The target was a PemK-like, MazF-like toxin of a type II toxin-antitoxin system from Lachnospiraceae.

Target sequence: MVSQGEIIKVEGIKNHLLVVSRDIINENEVCIVIPLSNNFSESVTHIKNSFSKDLLITEQLRYIDLNTRFYKKLGTLPLNEMQNIIDVIQGLFDIL

Starting nanobody, numbered sequentially along the chain: QVQLQESGGGSVQAGGSLRLSCVASGSSFSAIDMDWYRQAPGKQRELVAGIRDRGRAQYGDFVKGRFTISRDNAKNTVYLQMDSLKPEDTAVYYCAATGRTEDGRYTEYWGHGTQVTVSS

This is the structural model for those sequences.
């Protein structure tokens, strides 16, 4: 299975992906991810990371069924970066 | 330094079986994922089977239940049981292992390959 904070490459998907879902979801070989992309400018929701020069596009959440796709694990982000990323994602759904 | 050593290749007749082994060696190395790939002359390398650190296996579509991947984490060893072999399975078979490096990156290590030849 994949773990929260892992960067992965999934067959048939161009971008590298960051796993943002918790293990309670991931243990079924599914996950929720956000892409690393160079197609966007830095912003409040398009944020830097220690893995690559590409930005994390936090609003582009995607569900992936890994039972039907090959994937490779590429690395992990530090916990402090993951905490910030999750805070940004949570902010997308705030009700003010 | 991490090294991968494949073994168990050889020549068999169609319908026969082979069991490939791959041992990963190196000080303090523990593989996250281990995979088998193959490459026939003039073709691109293709995934045969992969096994994750929790033992879940994935197979290429062409396998169709004929191959079984397994691992022994205590020995850093991956196995590929190949049954009902066909001439189109003739290829060099490569072992690959994914390991952690410093700075949160993962690195993929490759073996030198072992020849499998299936005659009709």
């Amino acid at each position: 299975m994949v773990s929260q904070g892992e960067i992965i490459k999934v067959e048939g998907i161009k971008n590298h992906l960051l796993v943002v879902s918790r293990d309670i979801i991931n243990e079924n070989e599914v996950c929720i991810v956000i892409p690393l992309s160079n197609n966007f400018s830095e912003s409040v929701t398009h944020i830097k990371n220690s893995f690559s020069k590409d930005l994390l596009i936090t609003e582009q959440l995607r569900y992936i069924d890994l039972n039907t796709r090959f994937y490779k694990k590429l690395g992990t982000l530090p916990l402090n970066e993951m905490q910030n990323i999750i805070d940004v994602i949570q902010g997308l759904f705030d009700i003010l | 330094q991490v090294q991968l050593q494949e073994s168990g290749g050889g020549s068999v007749q169609a319908g026969g079986s082979l069991r490939l082994s791959c041992v990963a060696s190196g000080s303090s190395f523990s593989a996250i994922d281990m995979d088998w790939y193959r490459q026939a002359p003039g073709k691109q390398r293709e995934l045969v089977a992969g096994i994750r650190d929790r033992g879940r296996a994935q197979y290429g579509d062409f396998v169709k239940g004929r191959f079984t991947i397994s691992r022994d984490n205590a020995k850093n060893t991956v196995y590929l049981q190949m049954d009902s072999l066909k001439p189109e399975d003739t290829a060099v078979y490569y072992c690959a292992a994914t390991g952690r490096t410093e700075d949160g990156r993962y690195t993929e290590y490759w073996g030198h390959g072992t020849q499998v030849t299936v005659s009709s």

All structures and binding effects described here were predicted by computation, and none was measured experimentally.

## Candidate 1: Arg54→Gly

Binder Arg54, in CDR2, rested against target Met1. The binder with Arg54→Gly was predicted to be a hit comparable to the starting design, which remained the incumbent. Gly54 made no stable contact, while binder Gln58 gained packing against target Tyr71, which may have offset the loss.

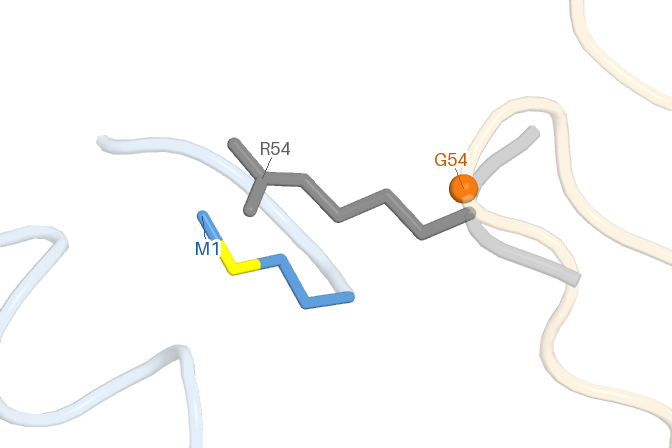
Arg54→Gly beside target Met1, with the old side chain in gray, the new residue in orange and the target in blue. Only one of the repeated predictions is pictured each time, with dashes for its possible hydrogen bonds; some don't hold up in repeat predictions, and the text doesn't count them.

## Candidate 2: Asp53→Ser and Tyr59→Trp

In the binder's CDR2, Asp53 formed a salt bridge with target Lys73, whereas Tyr59 had no persistent partner. With Asp53→Ser and Tyr59→Trp, the predicted interface was likely worse than the incumbent's, and neither was kept. The complex could not be modelled reliably. Loss of the charge pair was a plausible cause, although an effect of the bulkier tryptophan could not be excluded.

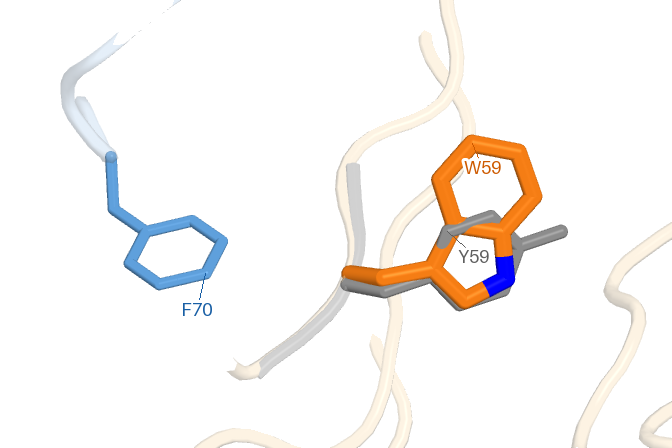
Tyr59→Trp laid onto the earlier design's pose, with target Phe70.

## Candidate 3: Tyr59→Phe and Tyr106→Arg

Tyr59→Phe, at a binder position without stable contacts, was combined with Tyr106→Arg in CDR3. Tyr106 lay along target Lys73 to Thr76, hydrogen-bonded to Glu6 and paired its backbone with that of Leu74. The variant was predicted to lose affinity and was dropped. No dependable binding mode emerged. A positive charge near target Lys73 may have been unfavorable, but the substitutions were not tested separately.

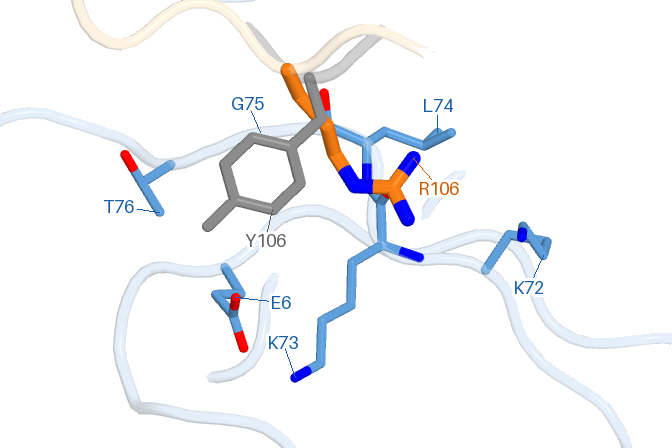
Tyr106→Arg laid onto the earlier design's pose, with target Glu6 and Lys72 to Thr76.

## Candidate 4: Gln58→Asn and Thr98→Asn

Binder Gln58 (CDR2) hydrogen-bonded to the target backbone at Leu66 and Arg69 and packed against Phe70, while binder Thr98 (CDR3) hydrogen-bonded to target Lys72. The binder with asparagine at both positions was predicted to be a stronger hit and became the incumbent.

Asn58 only grazed target Asn67 to Phe70, and Asn98 scarcely reached target Lys73. Elsewhere in the binder, Asp35 exchanged its salt bridge with target Lys72 for packing against Phe70, Asp53 gained a hydrogen bond to the backbone of target Met1, and Glu108 gained packing against target Lys72. Since both substituted positions lost direct interactions, the benefit may have come from a resettling of the interface.

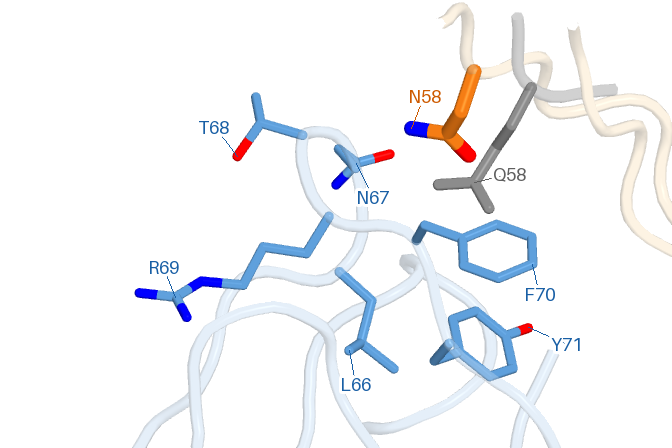
Gln58→Asn with target Leu66 to Tyr71.

## Candidate 5: Asp35→Tyr and Arg52→Trp

Binder Asp35 (CDR1) lay against target Phe70. Binder Arg52 (CDR2) packed against target Phe70 and Tyr71 and hydrogen-bonded to the latter's backbone. The predicted interface for Asp35→Tyr with Arg52→Trp was likely far worse than the incumbent's, and the pair was discarded. The binder could not be placed with confidence. Two large rings may have crowded this patch, and the arginine's hydrogen bond may also have been missed.

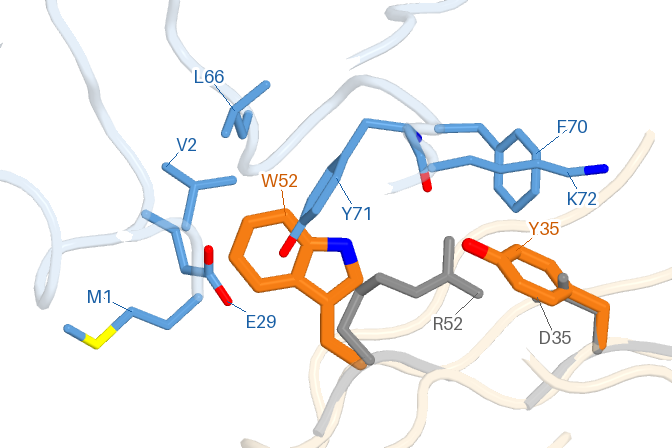
Arg52→Trp and Asp35→Tyr laid onto the earlier design's pose, with target residues including Phe70, Tyr71 and Lys72.

## Candidate 6: Asp33→Gly and Asp35→Glu

In the binder's CDR1, Asp33 brushed target Tyr71 and Lys73, and Asp35 contacted target Phe70. The variant with Asp33→Gly and Asp35→Glu was predicted to lose much of its affinity and was not retained. Its binding geometry was uncertain. Glycine could have loosened the loop while removing a charge near the target's lysines, or glutamate could have been too long for its site.

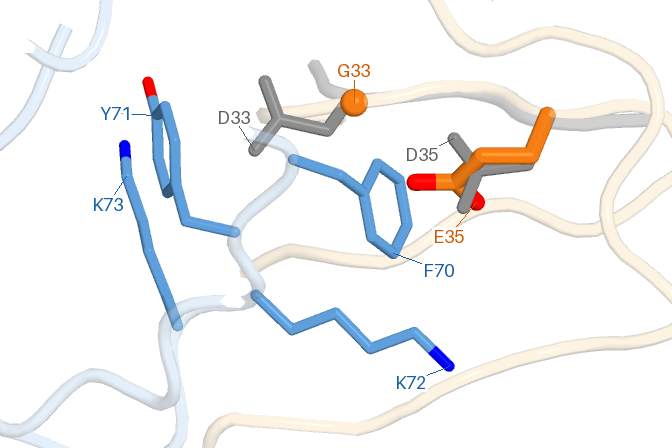
Asp35→Glu and Asp33→Gly laid onto the earlier design's pose, with target Phe70 to Lys73.

## Candidate 7: Asn58→Phe

Binder Asn58 made only glancing contact with target Asn67 to Phe70. With Asn58→Phe, the binder was a stronger predicted hit than the incumbent and replaced it. The new ring packed against target Arg69, Phe70 and Tyr71. Two aromatic residues and the aliphatic stem of an arginine probably offered a better surface for a nonpolar ring than for a short amide.

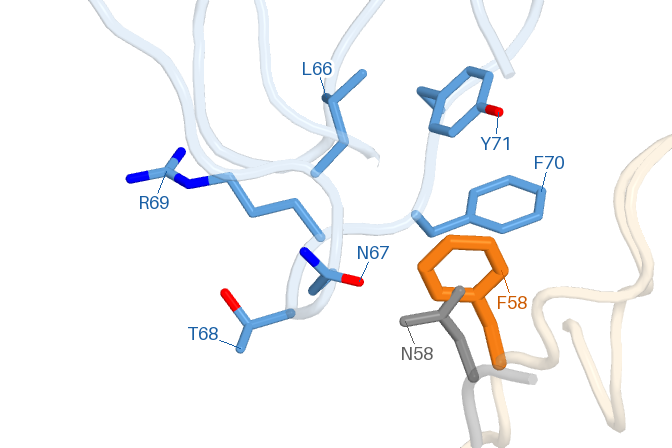
Asn58→Phe with target Leu66 to Tyr71.

## Candidate 8: Asp53→Thr

In the incumbent, Asp53 hydrogen-bonded to the backbone of target Met1. The modelled interface for Asp53→Thr was likely much worse, and the substitution was rejected. No reliable pose was obtained. As with the earlier serine, a neutral hydroxyl may have been a poor replacement for a carboxylate near target Met1 and Lys73.

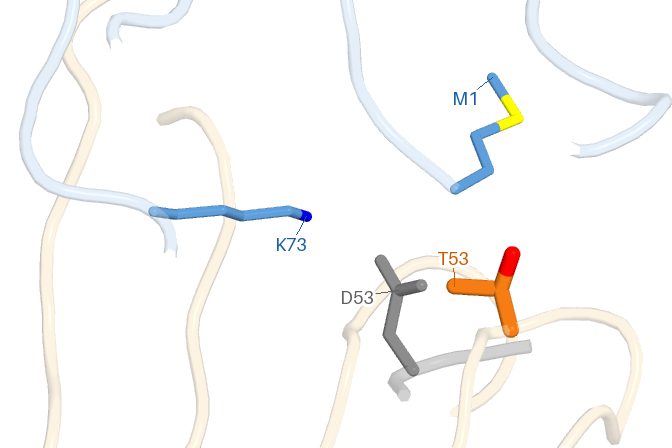
Asp53→Thr with target Met1 and Lys73.

## Candidate 9: Tyr106→Asn

Binder Tyr106 hydrogen-bonded to target Glu6, covered Lys73 to Gly75 and shared a backbone hydrogen bond with Leu74. The Tyr106→Asn variant was predicted to keep about the same affinity, so the incumbent stood. Asn106 preserved the backbone pairing and the packing against target Lys73 and Leu74, and added a hydrogen bond to the Gly75 backbone. Binder Arg100 formed a salt bridge with target Glu6, so new polar contacts apparently compensated for the missing ring.

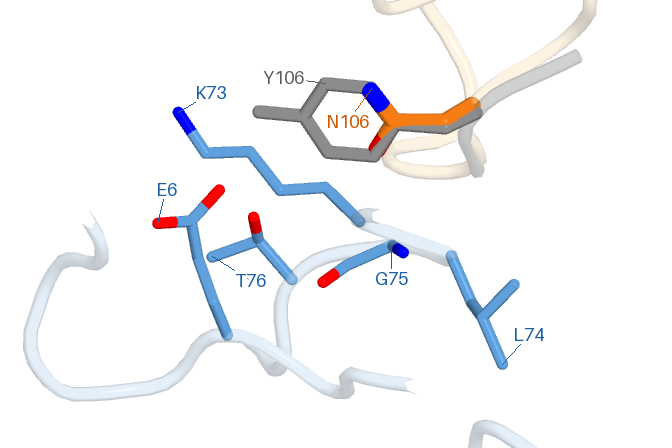
Tyr106→Asn with target Glu6 and Lys73 to Thr76.

## Candidate 10: Arg56→Lys

Binder Arg56, in CDR2, leaned against target Asn67. The binder with Arg56→Lys was computed to be a stronger hit and was carried forward. Lys56 retained that packing and added a hydrogen bond to the Asn67 backbone. The shorter side chain probably placed its donor group better while conserving the positive charge.

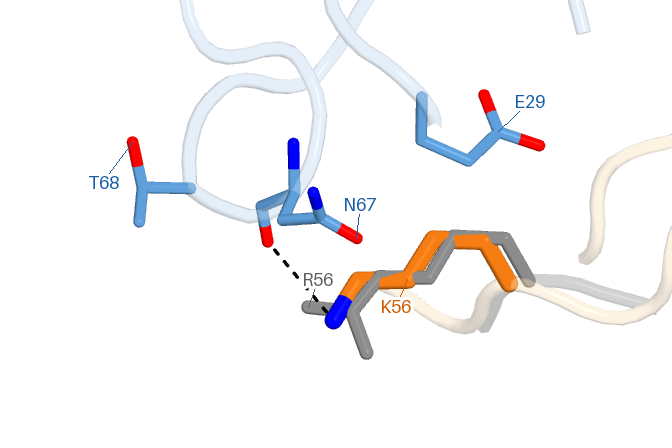
Arg56→Lys with target Glu29, Asn67 and Thr68.

## Candidate 11: Asp53→Thr with Lys56 present

Binder Asp53 now formed a salt bridge with target Lys73 as well as its bond to the Met1 backbone, but sat near the like charge of target Glu29. The predicted interface for Asp53→Thr was likely far worse than the incumbent's, and aspartate stayed. Again the binder had no well-defined placement. The carboxylate's favorable contacts appeared to outweigh any repulsion from Glu29.

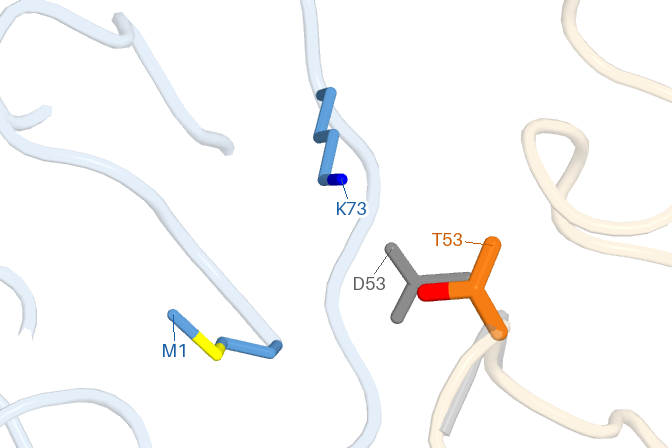
Asp53→Thr laid onto the earlier design's pose, with target Met1 and Lys73.

## Candidate 12: Tyr106→Pro

Binder Tyr106 still engaged target Glu6 and the strand from Lys73 to Gly75, including the Leu74 backbone. The Tyr106→Pro variant showed a large predicted loss of affinity and was set aside.

Pro106 packed against target Leu74 and Gly75 but made neither of tyrosine's hydrogen bonds. Binder Asn98, Gly104 and Arg105 also lost interactions with target Lys73, Thr76 and Phe51, respectively. New links from binder Asp33 to target Lys73 and from binder Arg100 to target Thr76 did not compensate. Proline lacks a backbone amide hydrogen and probably disrupted the pairing of CDR3 with the target strand.

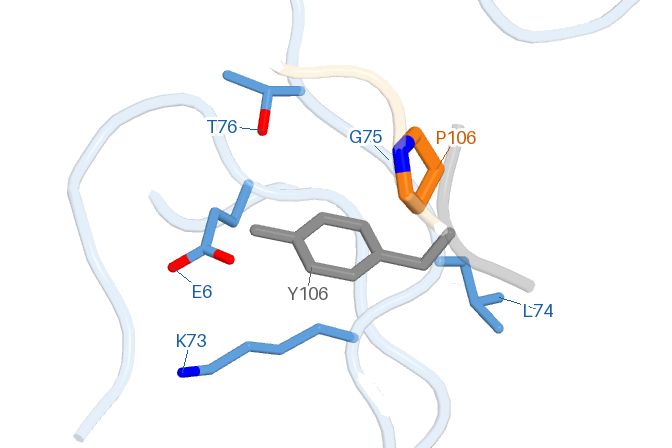
Tyr106→Pro with target Glu6 and Lys73 to Thr76.

## Candidate 13: Asp35→Tyr and Arg100→Lys

Binder Asp35 packed against target Phe70, and binder Arg100 (CDR3) lightly touched target Thr76. With Asp35→Tyr and Arg100→Lys, the binder was predicted to be a much weaker hit, leaving the incumbent in place. No trustworthy pose resulted. All three candidates that enlarged residue 35 had fared badly, suggesting limited room there, although each carried a second substitution.

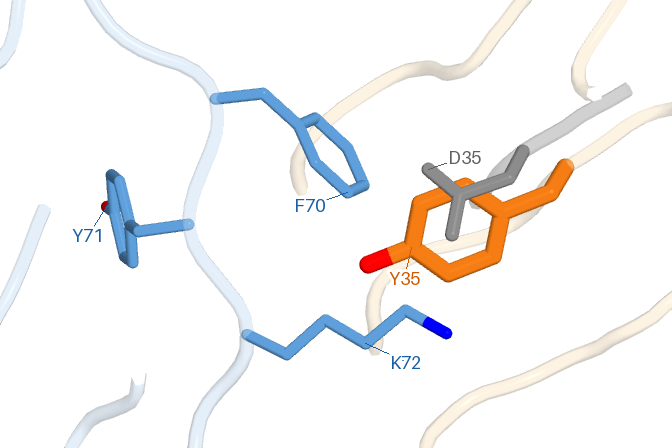
Asp35→Tyr with target Phe70, Tyr71 and Lys72.

## Candidate 14: Tyr106→Trp

Tyr106→Trp enlarged the binder residue that lay over target Lys73 to Gly75 and bonded to Glu6 and the Leu74 backbone. The computed interface was likely worse than the incumbent's, and the substitution was not kept. Trp106 covered the same stretch but lacked both hydrogen bonds. Binder Gly104 lost its backbone bond to target Thr76, and binder Arg105 its packing against target Phe51, suggesting that the indole displaced the loop.

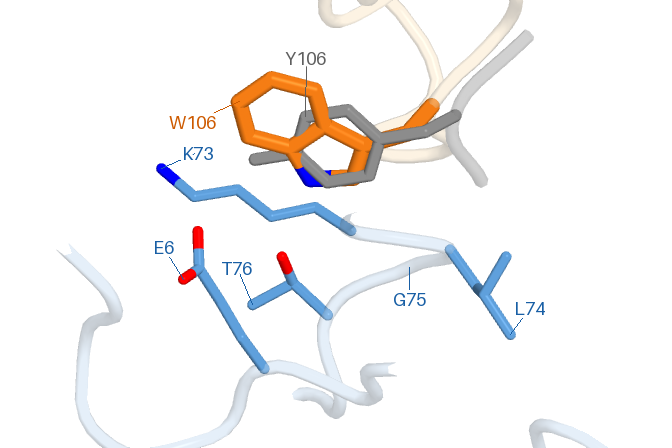
Tyr106→Trp with target Glu6 and Lys73 to Thr76.

## Candidate 15: Arg105→Tyr

Binder Arg105, in CDR3, lay against target Phe51 and hydrogen-bonded to its backbone. The Arg105→Tyr variant was predicted to lose affinity sharply and was discarded. Its pose was too uncertain to assign contacts. A rigid ring presumably could not reproduce arginine's combination of flexible reach, packing and hydrogen-bond donation.

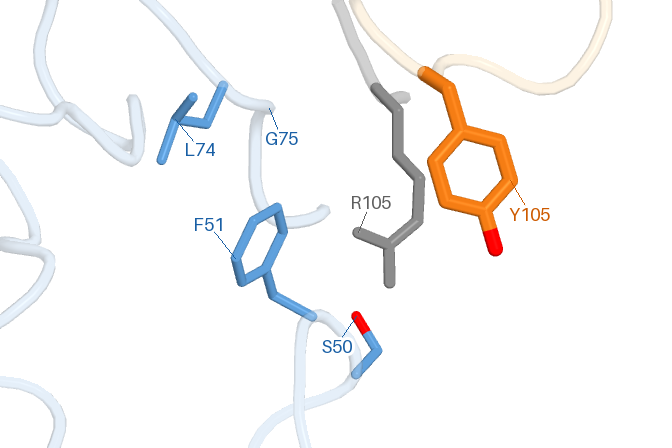
Arg105→Tyr laid onto the earlier design's pose, with target Ser50, Phe51, Leu74 and Gly75.

## Candidate 16: Tyr106→Asn with Lys56 present

Binder Tyr106, in contact with target Glu6 and Lys73 to Gly75, was again replaced by asparagine. This binder was predicted to be a stronger hit and became the incumbent. Asn106 packed against target Lys73 and Leu74 and bonded to the backbones of Leu74 and Gly75. Binder Arg100 formed a salt bridge with target Glu6 and this time also packed against it. The smaller residue may have given Arg100 access to Glu6, although the contacts did not clearly explain why the same substitution had been neutral before Arg56→Lys.

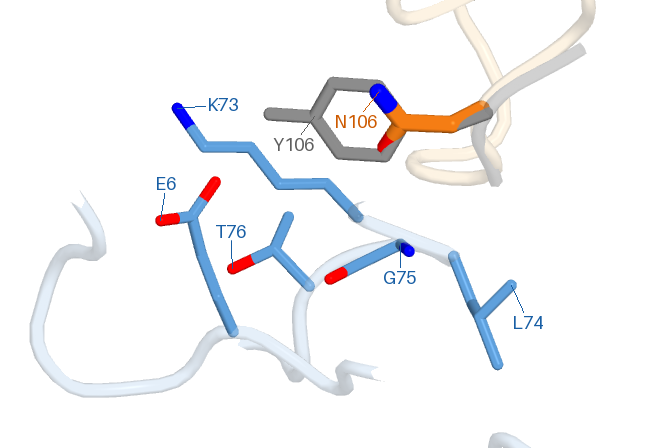
Tyr106→Asn with target Glu6 and Lys73 to Thr76.

## Candidate 17: Arg54→Gly with Asn106 present

Binder Arg54 still rested against target Met1. The predicted interface for Arg54→Gly was likely far worse than the incumbent's, and arginine was retained. Gly54 had no lasting contact, and binder Arg100 lost its packing against target Glu6 and Thr76. Binder Asp33 gained packing against target Lys73, and binder Asp53 no longer sat close to target Glu29. The contrast with the first candidate suggested that the interface had come to depend on Arg54, for reasons the contacts left unclear.

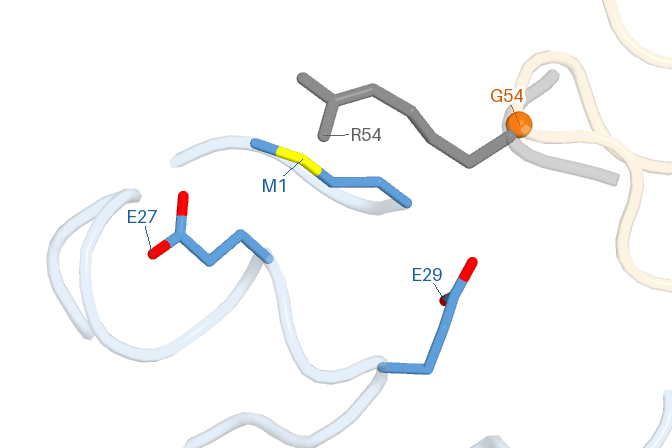
Arg54→Gly with target Met1, Glu27 and Glu29.

## Candidate 18: Gly104→Arg

Binder Gly104, in CDR3, shared a backbone hydrogen bond with target Thr76. The Gly104→Arg variant was expected to keep roughly the same affinity and did not displace the incumbent. Arg104 preserved the bond and reached target Pro78, while binder Arg100 lost its packing against target Glu6. The two changes may have cancelled.

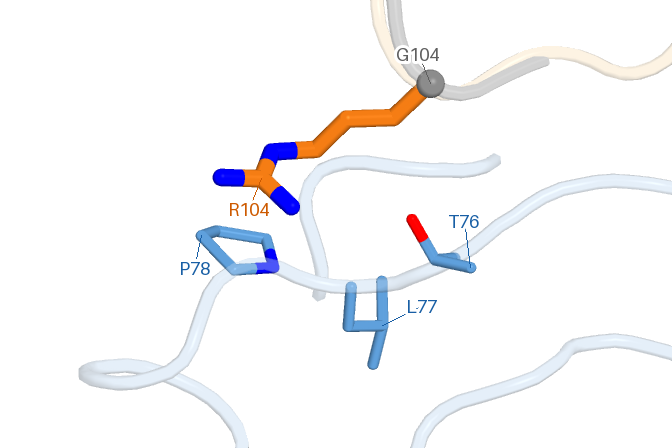
Gly104→Arg with target Thr76, Leu77 and Pro78.

## Candidate 19: Phe58→Tyr

Binder Phe58 packed against target Arg69, Phe70 and Tyr71. The binder with Phe58→Tyr was predicted to be a far weaker hit, and phenylalanine remained. No convincing complex was obtained. The added hydroxyl may have clashed with the target or been buried without a hydrogen-bond partner.

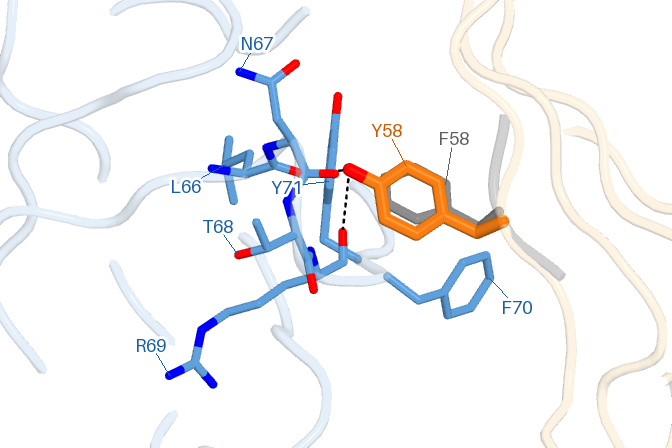
Phe58→Tyr with target Leu66 to Tyr71.

## Final design and target preferences

Candidate 16 was the best design overall, with a confidently modelled interface and far better predicted binding than the starting nanobody. It carried Arg56→Lys, Gln58→Phe (by way of asparagine), Thr98→Asn and Tyr106→Asn.

Final sequence: QVQLQESGGGSVQAGGSLRLSCVASGSSFSAIDMDWYRQAPGKQRELVAGIRDRGKAFYGDFVKGRFTISRDNAKNTVYLQMDSLKPEDTAVYYCAANGRTEDGRNTEYWGHGTQVTVSS

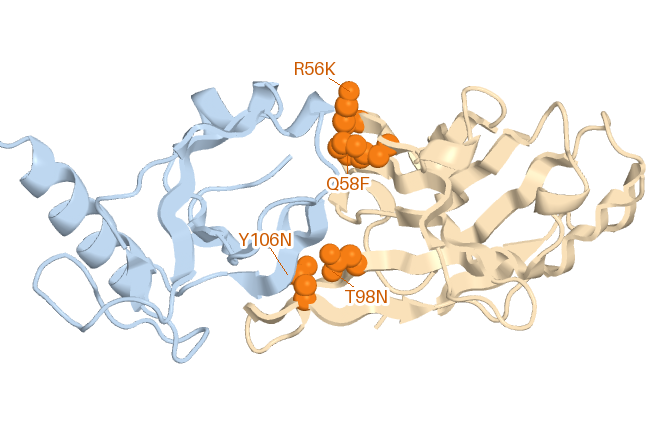
The final complex, with the target in pale blue, the binder in pale orange and side chains that differ from the start as orange spheres.

The predictions favored a CDR3 that followed the target strand from Lys73 to Thr76, bonding to its backbone through binder Asn98, Gly104 and Asn106. A small amide suited position 106 in the final background, accompanied by binder Arg100 on target Glu6 and binder Arg105 on target Phe51. Binder Tyr37 and Glu108 held target Lys72, and binder Leu47 met target Phe70, although these three positions were never varied.

In CDR2, the predictions favored phenylalanine at 58 against target Arg69 to Tyr71, lysine at 56 for the backbone of target Asn67, and aspartate at 53 between target Met1 and Lys73. Arginines were retained at 52 and 54, against target Tyr71 and Met1, respectively.

The predictions disfavored threonine at binder position 53, tyrosine at 58 or 105, proline or tryptophan at 106 and, in the final background, glycine at 54. Larger residues at 35, tryptophan at 52, serine at 53 and arginine at 106 also appeared best avoided, though that evidence came only from paired substitutions.